Scientist: The target is a bacterial HTH cro/C1-type domain-containing protein: MNYSYTTRNITYMQQKTYDNSIKFGKRVKELRLKSCKSLNNFVMTRGGLSTATWSRIENGVNDIKLSTIIKVAALLNISVGQLMKDIDFDYSIDE

The starting binder is a nanobody: DVQLQASGGGSVQAGGSLRLSCVASQNIELMDAVGWYRQVPGSQRERVALIVDDDTDYAGSVEGRFTISRDNAKNSIYLQMNNLKPEDSAVYYCRALTKKVYWGQGTQVTVSS

Predicted starting complex, target first:
């Protein structure tokens, strides 16, 4: 299934944050697929976030807030620690 | 290390079209994200288009006019740019995200009024 998004213009400095959002989103998608292959069915069953919002998270389209991370963990029925496990984040903080 | 070679830039009148190409030295199917960025002198690079898995994302300023695509067999990423405007003039860079970030050398796009 192919999705297409439109996001505000993002500078390279902002892209570092979105690189990590992409890595996080891949982890979220991995865990969701273990639970339910159909995104629409997952959202219908679990609620809490729209299909569009969930799809944006899985693709790292936007910077992600802590509140959203907690909501995702809750909807996946796991701890935040389990959600974040083994994600190869870029930890560089330069500028 | 991934090497990226961008090409296809040039000069065109407003309303015209260009197609950018970027050839990667490694399998682009294994990359976390691939995309196109652009830079006007004196500004930071900004994201134009992105592919994550089979999904695409576009900057609002290019949505509906630009199309990003890939050809895994050729290890290539493309940007079809239609209905070009003078504000699209920039150096365009392809970018690959793996454990590290890799950039192409850029290709100049110049759109005349």
């Amino acid at each position: 299934m192919n999705y297409s998004y439109t996001t505000r213009n993002i500078t390279y400095m902002q892209q570092k944050t979105y690189d990590n959002s992409i890595k996080f989103g891949k982890r979220v998608k991995e865990l969701r697929l273990k639970s339910c292959k159909s995104l629409n069915n997952f959202v219908m069953t679990r609620g809490g976030l729209s299909t569009a919002t969930w799809s944006r998270i899985e693709n790292g389209v936007n910077d992600i807030k802590l509140s959203t991370i907690i909501k995702v963990a809750a909807l996946l029925n796991i701890s935040v620690g389990q959600l974040m496990k083994d994600i190869d984040f870029d930890y560089s903080i330069d500028e | 290390d991934v090497q990226l070679q961008a090409s296809g830039g040039g000069s065109v009148q407003a309303g015209g079209s260009l197609r950018l190409s970027c050839v990667a030295s490694q399998n682009i199917e294994l990359m976390d994200a691939v995309g196109w960025y652009r830079q006007v002198p004196g500004s930071q690079r900004e994201r134009v288009a992105l592919i994550v898995d089979d999904d695409t994302d576009y900057a609002g300023s290019v949505e509906g006019r630009f199309t990003i695509s890939r050809d895994n067999a050729k290890n290539s990423i493309y940007l079809q740019m239609n209905n070009l405007k003078p504000e699209d003039s920039a150096v365009y860079y392809c970018r690959a995200l793996t454990k590290k970030v890799y950039w192409g050398q850029g290709t100049q796009v110049t759109v005349s009024s």

Where do they meet?

Colleague: All structures and outcomes here are computed predictions, untested by experiment. Numbering runs sequentially along each chain, without an antibody scheme. The binder's CDR2 pairs backbone to backbone with the target's Y3 to T7 strand, and its framework bonds to target I10 and Y12. Along a target helix, binder A33, V52 and L97 surround I22, while binder D32, D53 and R95 form salt bridges.

Scientist: What happens to binding with D to Y at position 32 and D to E at 54?

Colleague: It is predicted to stay about the same, so the start remains the running best. In CDR1, Y32 trades a salt bridge with target K23 for packing against K23 and K26 and a hydrogen bond to D88, possibly an even exchange. The pose shifts, and binder position 54, previously grazing target N2 and Y3, has no lasting contact.

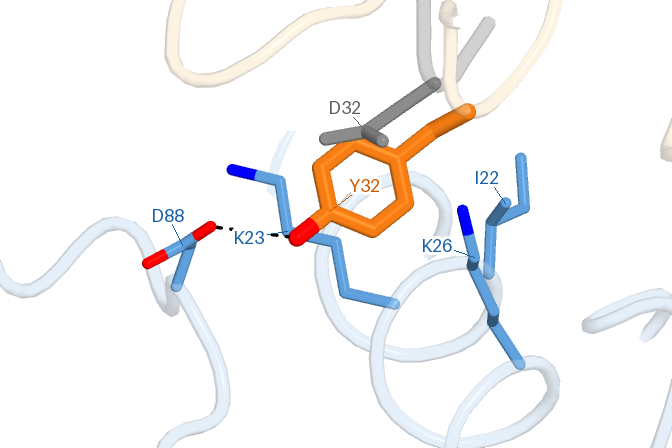
D to Y at position 32, with the old side chain gray, the new one orange, and target I22, K23, K26 and D88 blue. Here and below, any dashes link polar atoms that lie close in one sampled model; the discussion ignores those that don't recur across predictions.

Scientist: Does D to L at position 53, with T to Y at 56 and L to E at 97, bind less or more avidly?

Colleague: Far less avidly, by prediction, with no reliable pose. Binder D53 had paired with target K26 and K29, and binder T56 had bonded to target S4. Losing those side chains may hurt, as may an acid at 97 beside target D19.

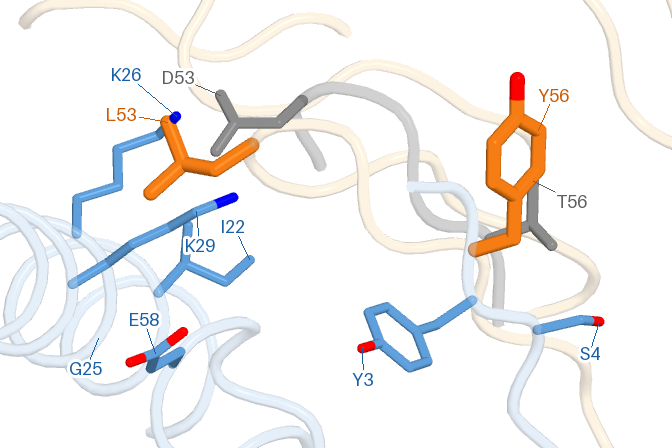
D to L at 53 and T to Y at 56, overlaid on the earlier pose near target S4, K26 and K29.

Scientist: Evaluate D to E at positions 55 and 57, with L to F at 97.

Colleague: Predicted affinity drops sharply, and the placement is uncertain. The binder's aspartates had hydrogen-bonded to target Y3, N59 and T7. Glutamate keeps the charge but may overreach, and phenylalanine may crowd target I22.

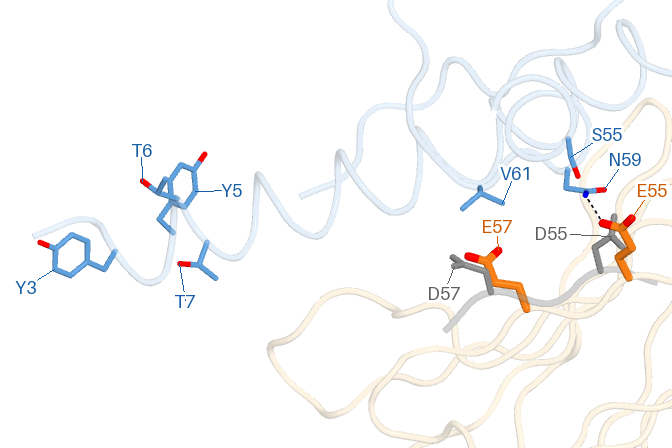
D to E at 55 and 57, with target Y3, Y5, T7 and N59.

Scientist: What happens with A to N at position 33, D to S at 57 and Y to M at 58?

Colleague: Binding is expected to fall steeply. No dependable pose emerges, but asparagine would put a polar group where alanine touched target I22, and serine may miss the bonds to target T7. Binder Y58 had paired through its backbone, so its side chain's role is unclear.

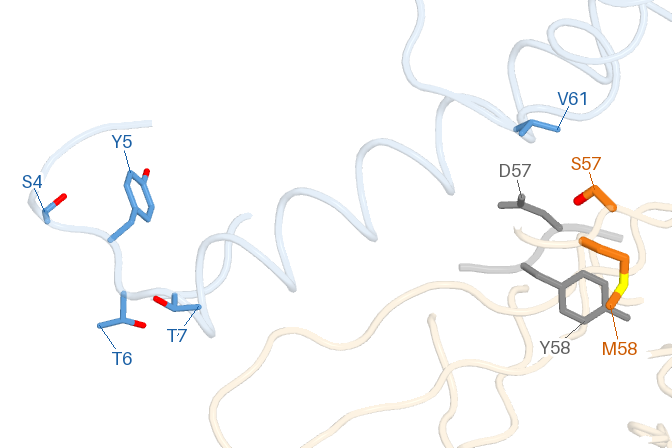
D to S at 57 and Y to M at 58, with target Y5, T6 and T7.

Scientist: Is binding weaker or stronger with A to G at position 33 and A to N at 59?

Colleague: Weaker, as modelled, and the pose is unsettled. Glycine removes the methyl group that met target I22. Binder A59 only brushed target T6, T7 and N9, though asparagine might fit poorly there.

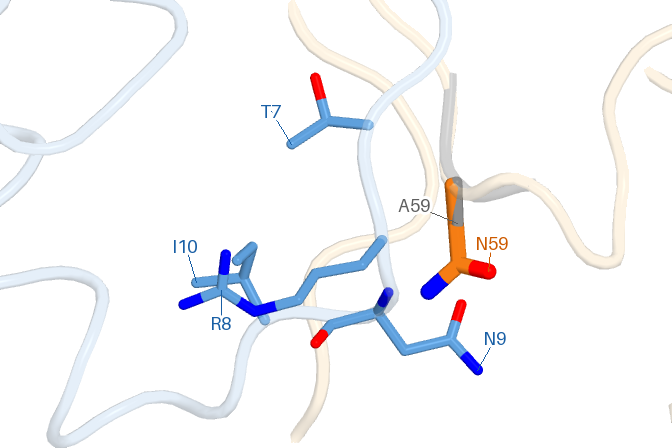
A to N at 59, overlaid on the earlier pose near target T7, N9 and I10.

Scientist: Assess D to H at position 57, Y to D at 58 and R to N at 95.

Colleague: Computed affinity decreases, without a trustworthy pose. Neutral asparagine cannot replace the salt bridge from binder R95 in CDR3 to target D19, and histidine may disturb the bonds to target T7.

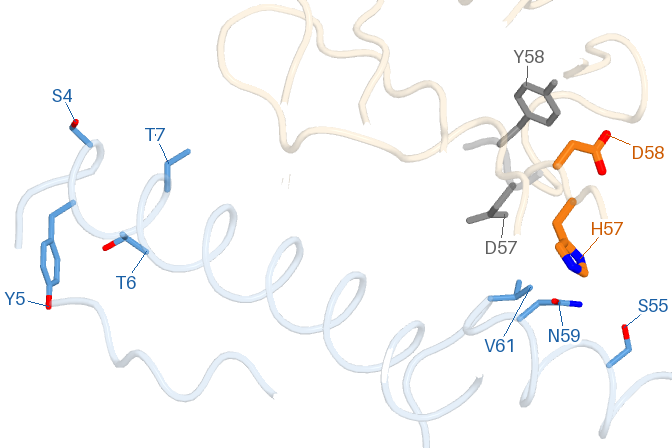
D to H at 57 and Y to D at 58, with target Y5, T7 and V61.

Scientist: What follows from V to T at position 52, D to G at 55 and T to I at 56?

Colleague: Predicted binding goes far down, leaving the geometry in doubt. Plausibly, threonine suits hydrophobic target I22 less than valine did, while the other mutations remove side chains that hydrogen-bonded to target N59 and S4.

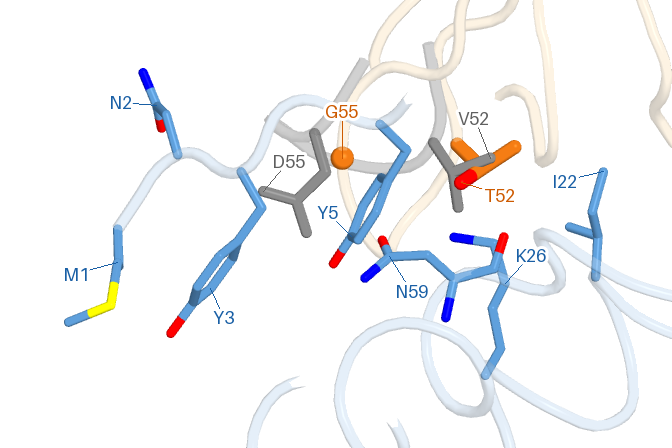
D to G at 55 and V to T at 52, overlaid on the earlier pose near target Y3, I22 and N59.

Scientist: Is the candidate with D to S at position 53, D to Y at 54 and Y to A at 58 less or more avid?

Colleague: Less avid, the prediction says, with no clear placement. Serine gives up the charge that paired with target K26 and K29, a possible cause, but the mutations cannot be separated.

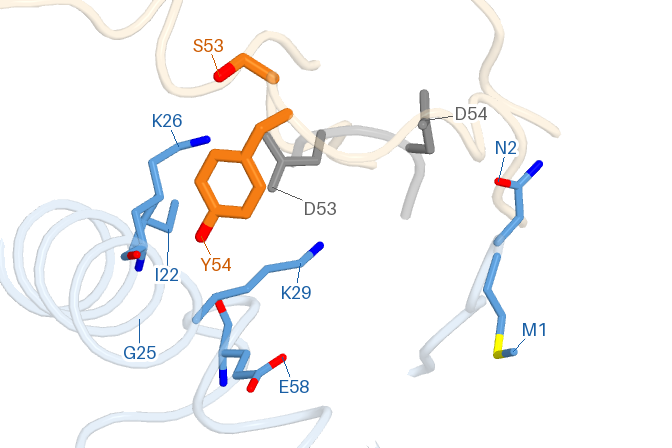
D to Y at 54 and D to S at 53, overlaid on the earlier pose near target N2, K26 and K29.

Scientist: Evaluate L to K at position 50, A to G at 59 and R to Y at 95.

Colleague: Expected affinity decreases greatly, and no pose is convincing. Binder L50 and A59 made only glancing contacts, but lysine could bring charge near target I22, and tyrosine forfeits the salt bridge to target D19.

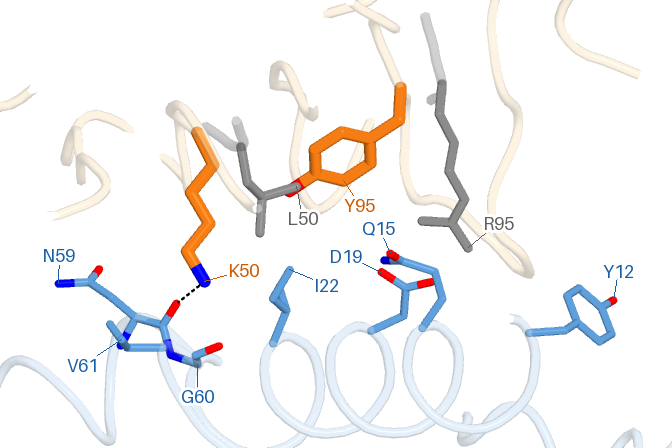
L to K at 50 and R to Y at 95, with target Q15, D19 and I22.

Scientist: What happens with D to E at position 54, Y to T at 58 and R to S at 95?

Colleague: Binding is predicted to go down. The new contacts are uncertain, but short, neutral serine probably leaves target D19 without its partner.

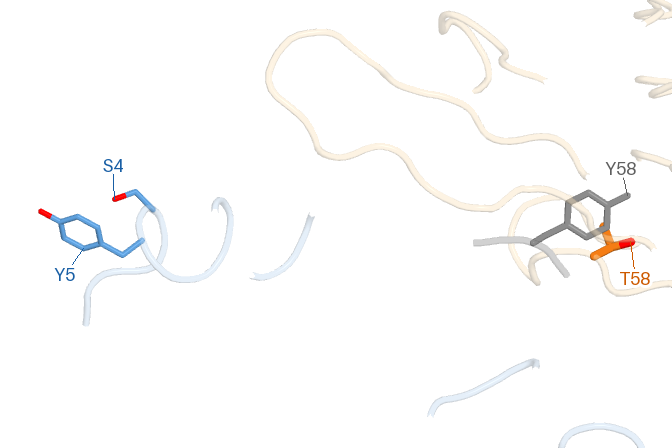
Y to T at 58, with target S4 and Y5.

Scientist: Does D to Y at position 32, with D to E at 54 and D to N at 55, bind less or more avidly?

Colleague: Far more avidly, by prediction, and it becomes the running best. Binder Y32 again meets target K23, K26 and D88. Binder E54 now touches target N2 and pairs with K29, although binder D53 loses its bridge to target K26. Binder N55 keeps the hydrogen bonds to target Y3 and N59 and adds packing against N2 and Y5.

Only N55 distinguishes this from the first candidate, so it makes the difference in this background. Perhaps a neutral amide preserves aspartate's reach while easing repulsion within an acidic loop.

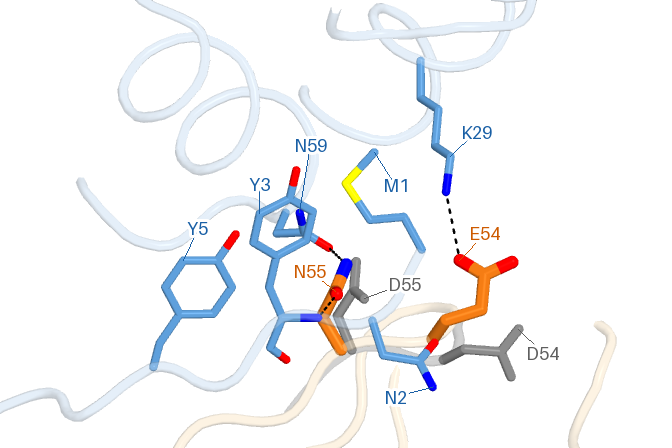
D to N at 55 and D to E at 54, with target N2, Y3, Y5, K29 and N59.

Scientist: From there, assess D to Y at position 53, D to F at 57 and Y to L at 58.

Colleague: Modelled affinity decreases. Binder L58 retains the backbone pairing, and F57 swaps hydrogen bonds for packing across target Y5, T7 and V61. Binder Y53 loses the salt bridge to target K29 and finds no stable partner, which may outweigh that packing.

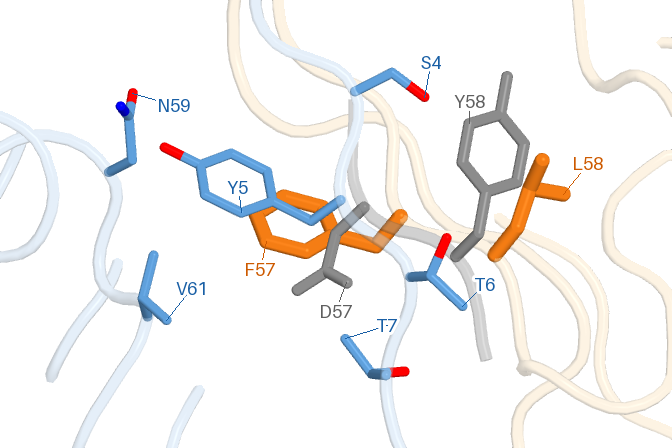
D to F at 57 and Y to L at 58, with target Y5, T7 and V61.

Scientist: What happens with D to M at position 57 and R to K at 95?

Colleague: Binding is expected to go up, and both mutations join the running best. Binder M57 gives up aspartate's hydrogen bonds to target T7 and nestles among Y5, T7, N59 and V61, a patch that may prefer a flexible, nonpolar chain. Binder K95 keeps the salt bridge to target D19 and hydrogen-bonds to Q15. Either mutation, or both, could be responsible.

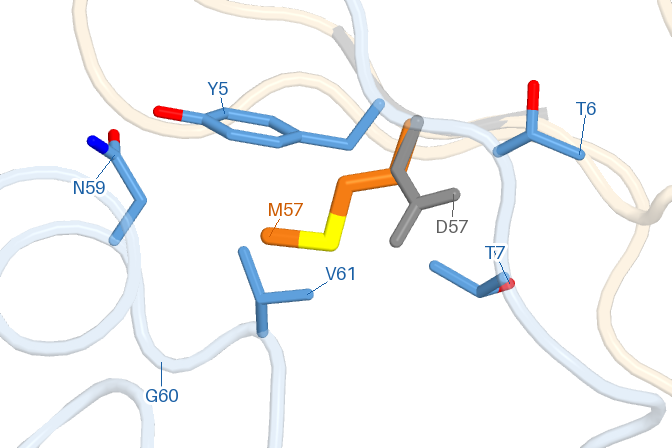
D to M at 57, with target Y5, T7, N59 and V61.

Scientist: Is binding weaker or stronger with A to W at position 33 and M to R at 57?

Colleague: Much weaker, as computed, with no credible pose. Tryptophan may be too bulky where alanine met target I22, and arginine brings charge to the patch around target Y5 and V61.

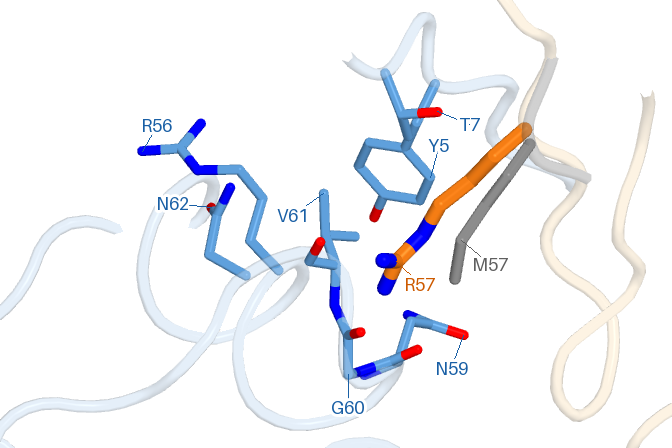
M to R at 57, overlaid on the earlier pose near target Y5, T7 and V61.

Scientist: Evaluate L to P at position 50, V to I at 52 and D to N at 53.

Colleague: Predicted affinity falls a long way. Binder P50 touches target Y5, and binder I52 keeps target I22 and adds N59. Binder N53 exchanges the bridge to target K29 for hydrogen bonds to E58 and N59. The pose moves, and framework R45 loses its backbone bond to target Y12, perhaps because proline distorts the binder's strand.

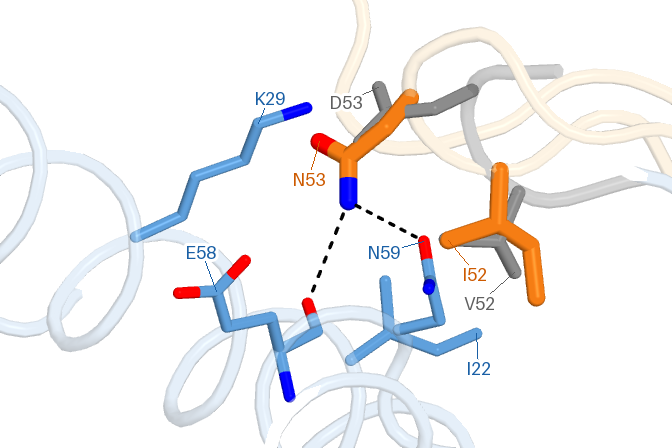
D to N at 53 and V to I at 52, with target I22, K29, E58 and N59.

Scientist: What happens with Y to K at position 32 and K to L at 95?

Colleague: Modelled binding drops steeply, and the placement is unreliable. Lysine would face target K23 and K26, probably repelling them where tyrosine packed, and leucine cannot pair with the charge on target D19.

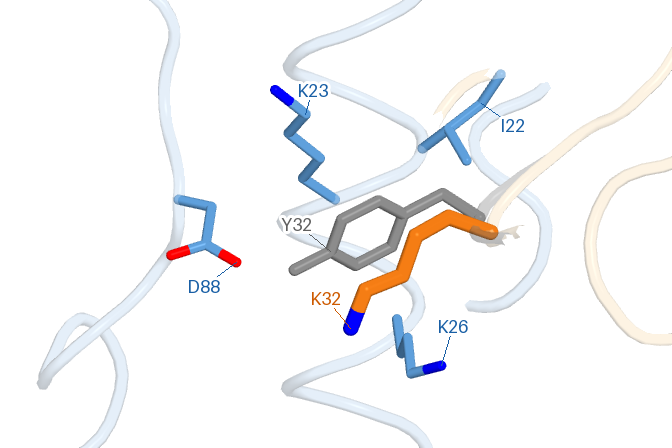
Y to K at 32, overlaid on the earlier pose near target K23, K26 and D88.

Scientist: Which design is best overall?

Colleague: The one carrying Y32, E54, N55, M57 and K95, predicted to bind far better than the start, with a confidently modelled interface: DVQLQASGGGSVQAGGSLRLSCVASQNIELMYAVGWYRQVPGSQRERVALIVDENTMYAGSVEGRFTISRDNAKNSIYLQMNNLKPEDSAVYYCKALTKKVYWGQGTQVTVSS

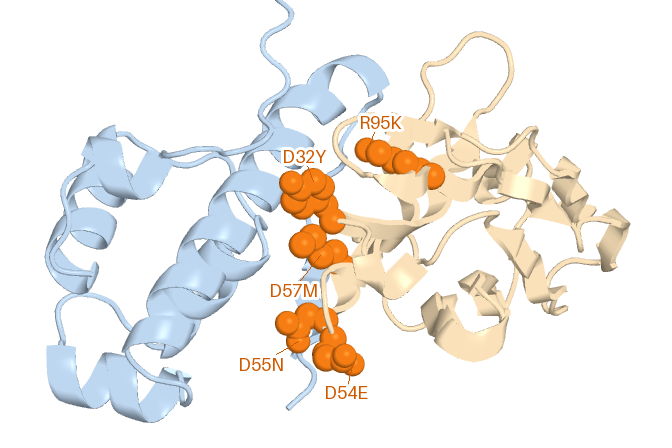
The final complex, with the target pale blue, the binder pale orange and the mutated side chains as orange spheres.

Scientist: What does this target want from a binder?

Colleague: The predictions favor backbone pairing from binder positions 56, 58 and 60 to the target's Y3 to T7 strand, supported by framework 45 and 47. They favor a neutral amide at 55 and, as a pair, flexible nonpolar methionine at 57 and lysine at 95, whose positive charge meets target D19. The best design also has compact nonpolar residues at 33, 52 and 97 around target I22, an acid at 53 for target K29, and tyrosine at 32 against the target's lysines.

They disfavor removing the charge at 53 or 95, or putting bulky or polar groups around target I22. Those mutations always came in combination, so each warning is an inference.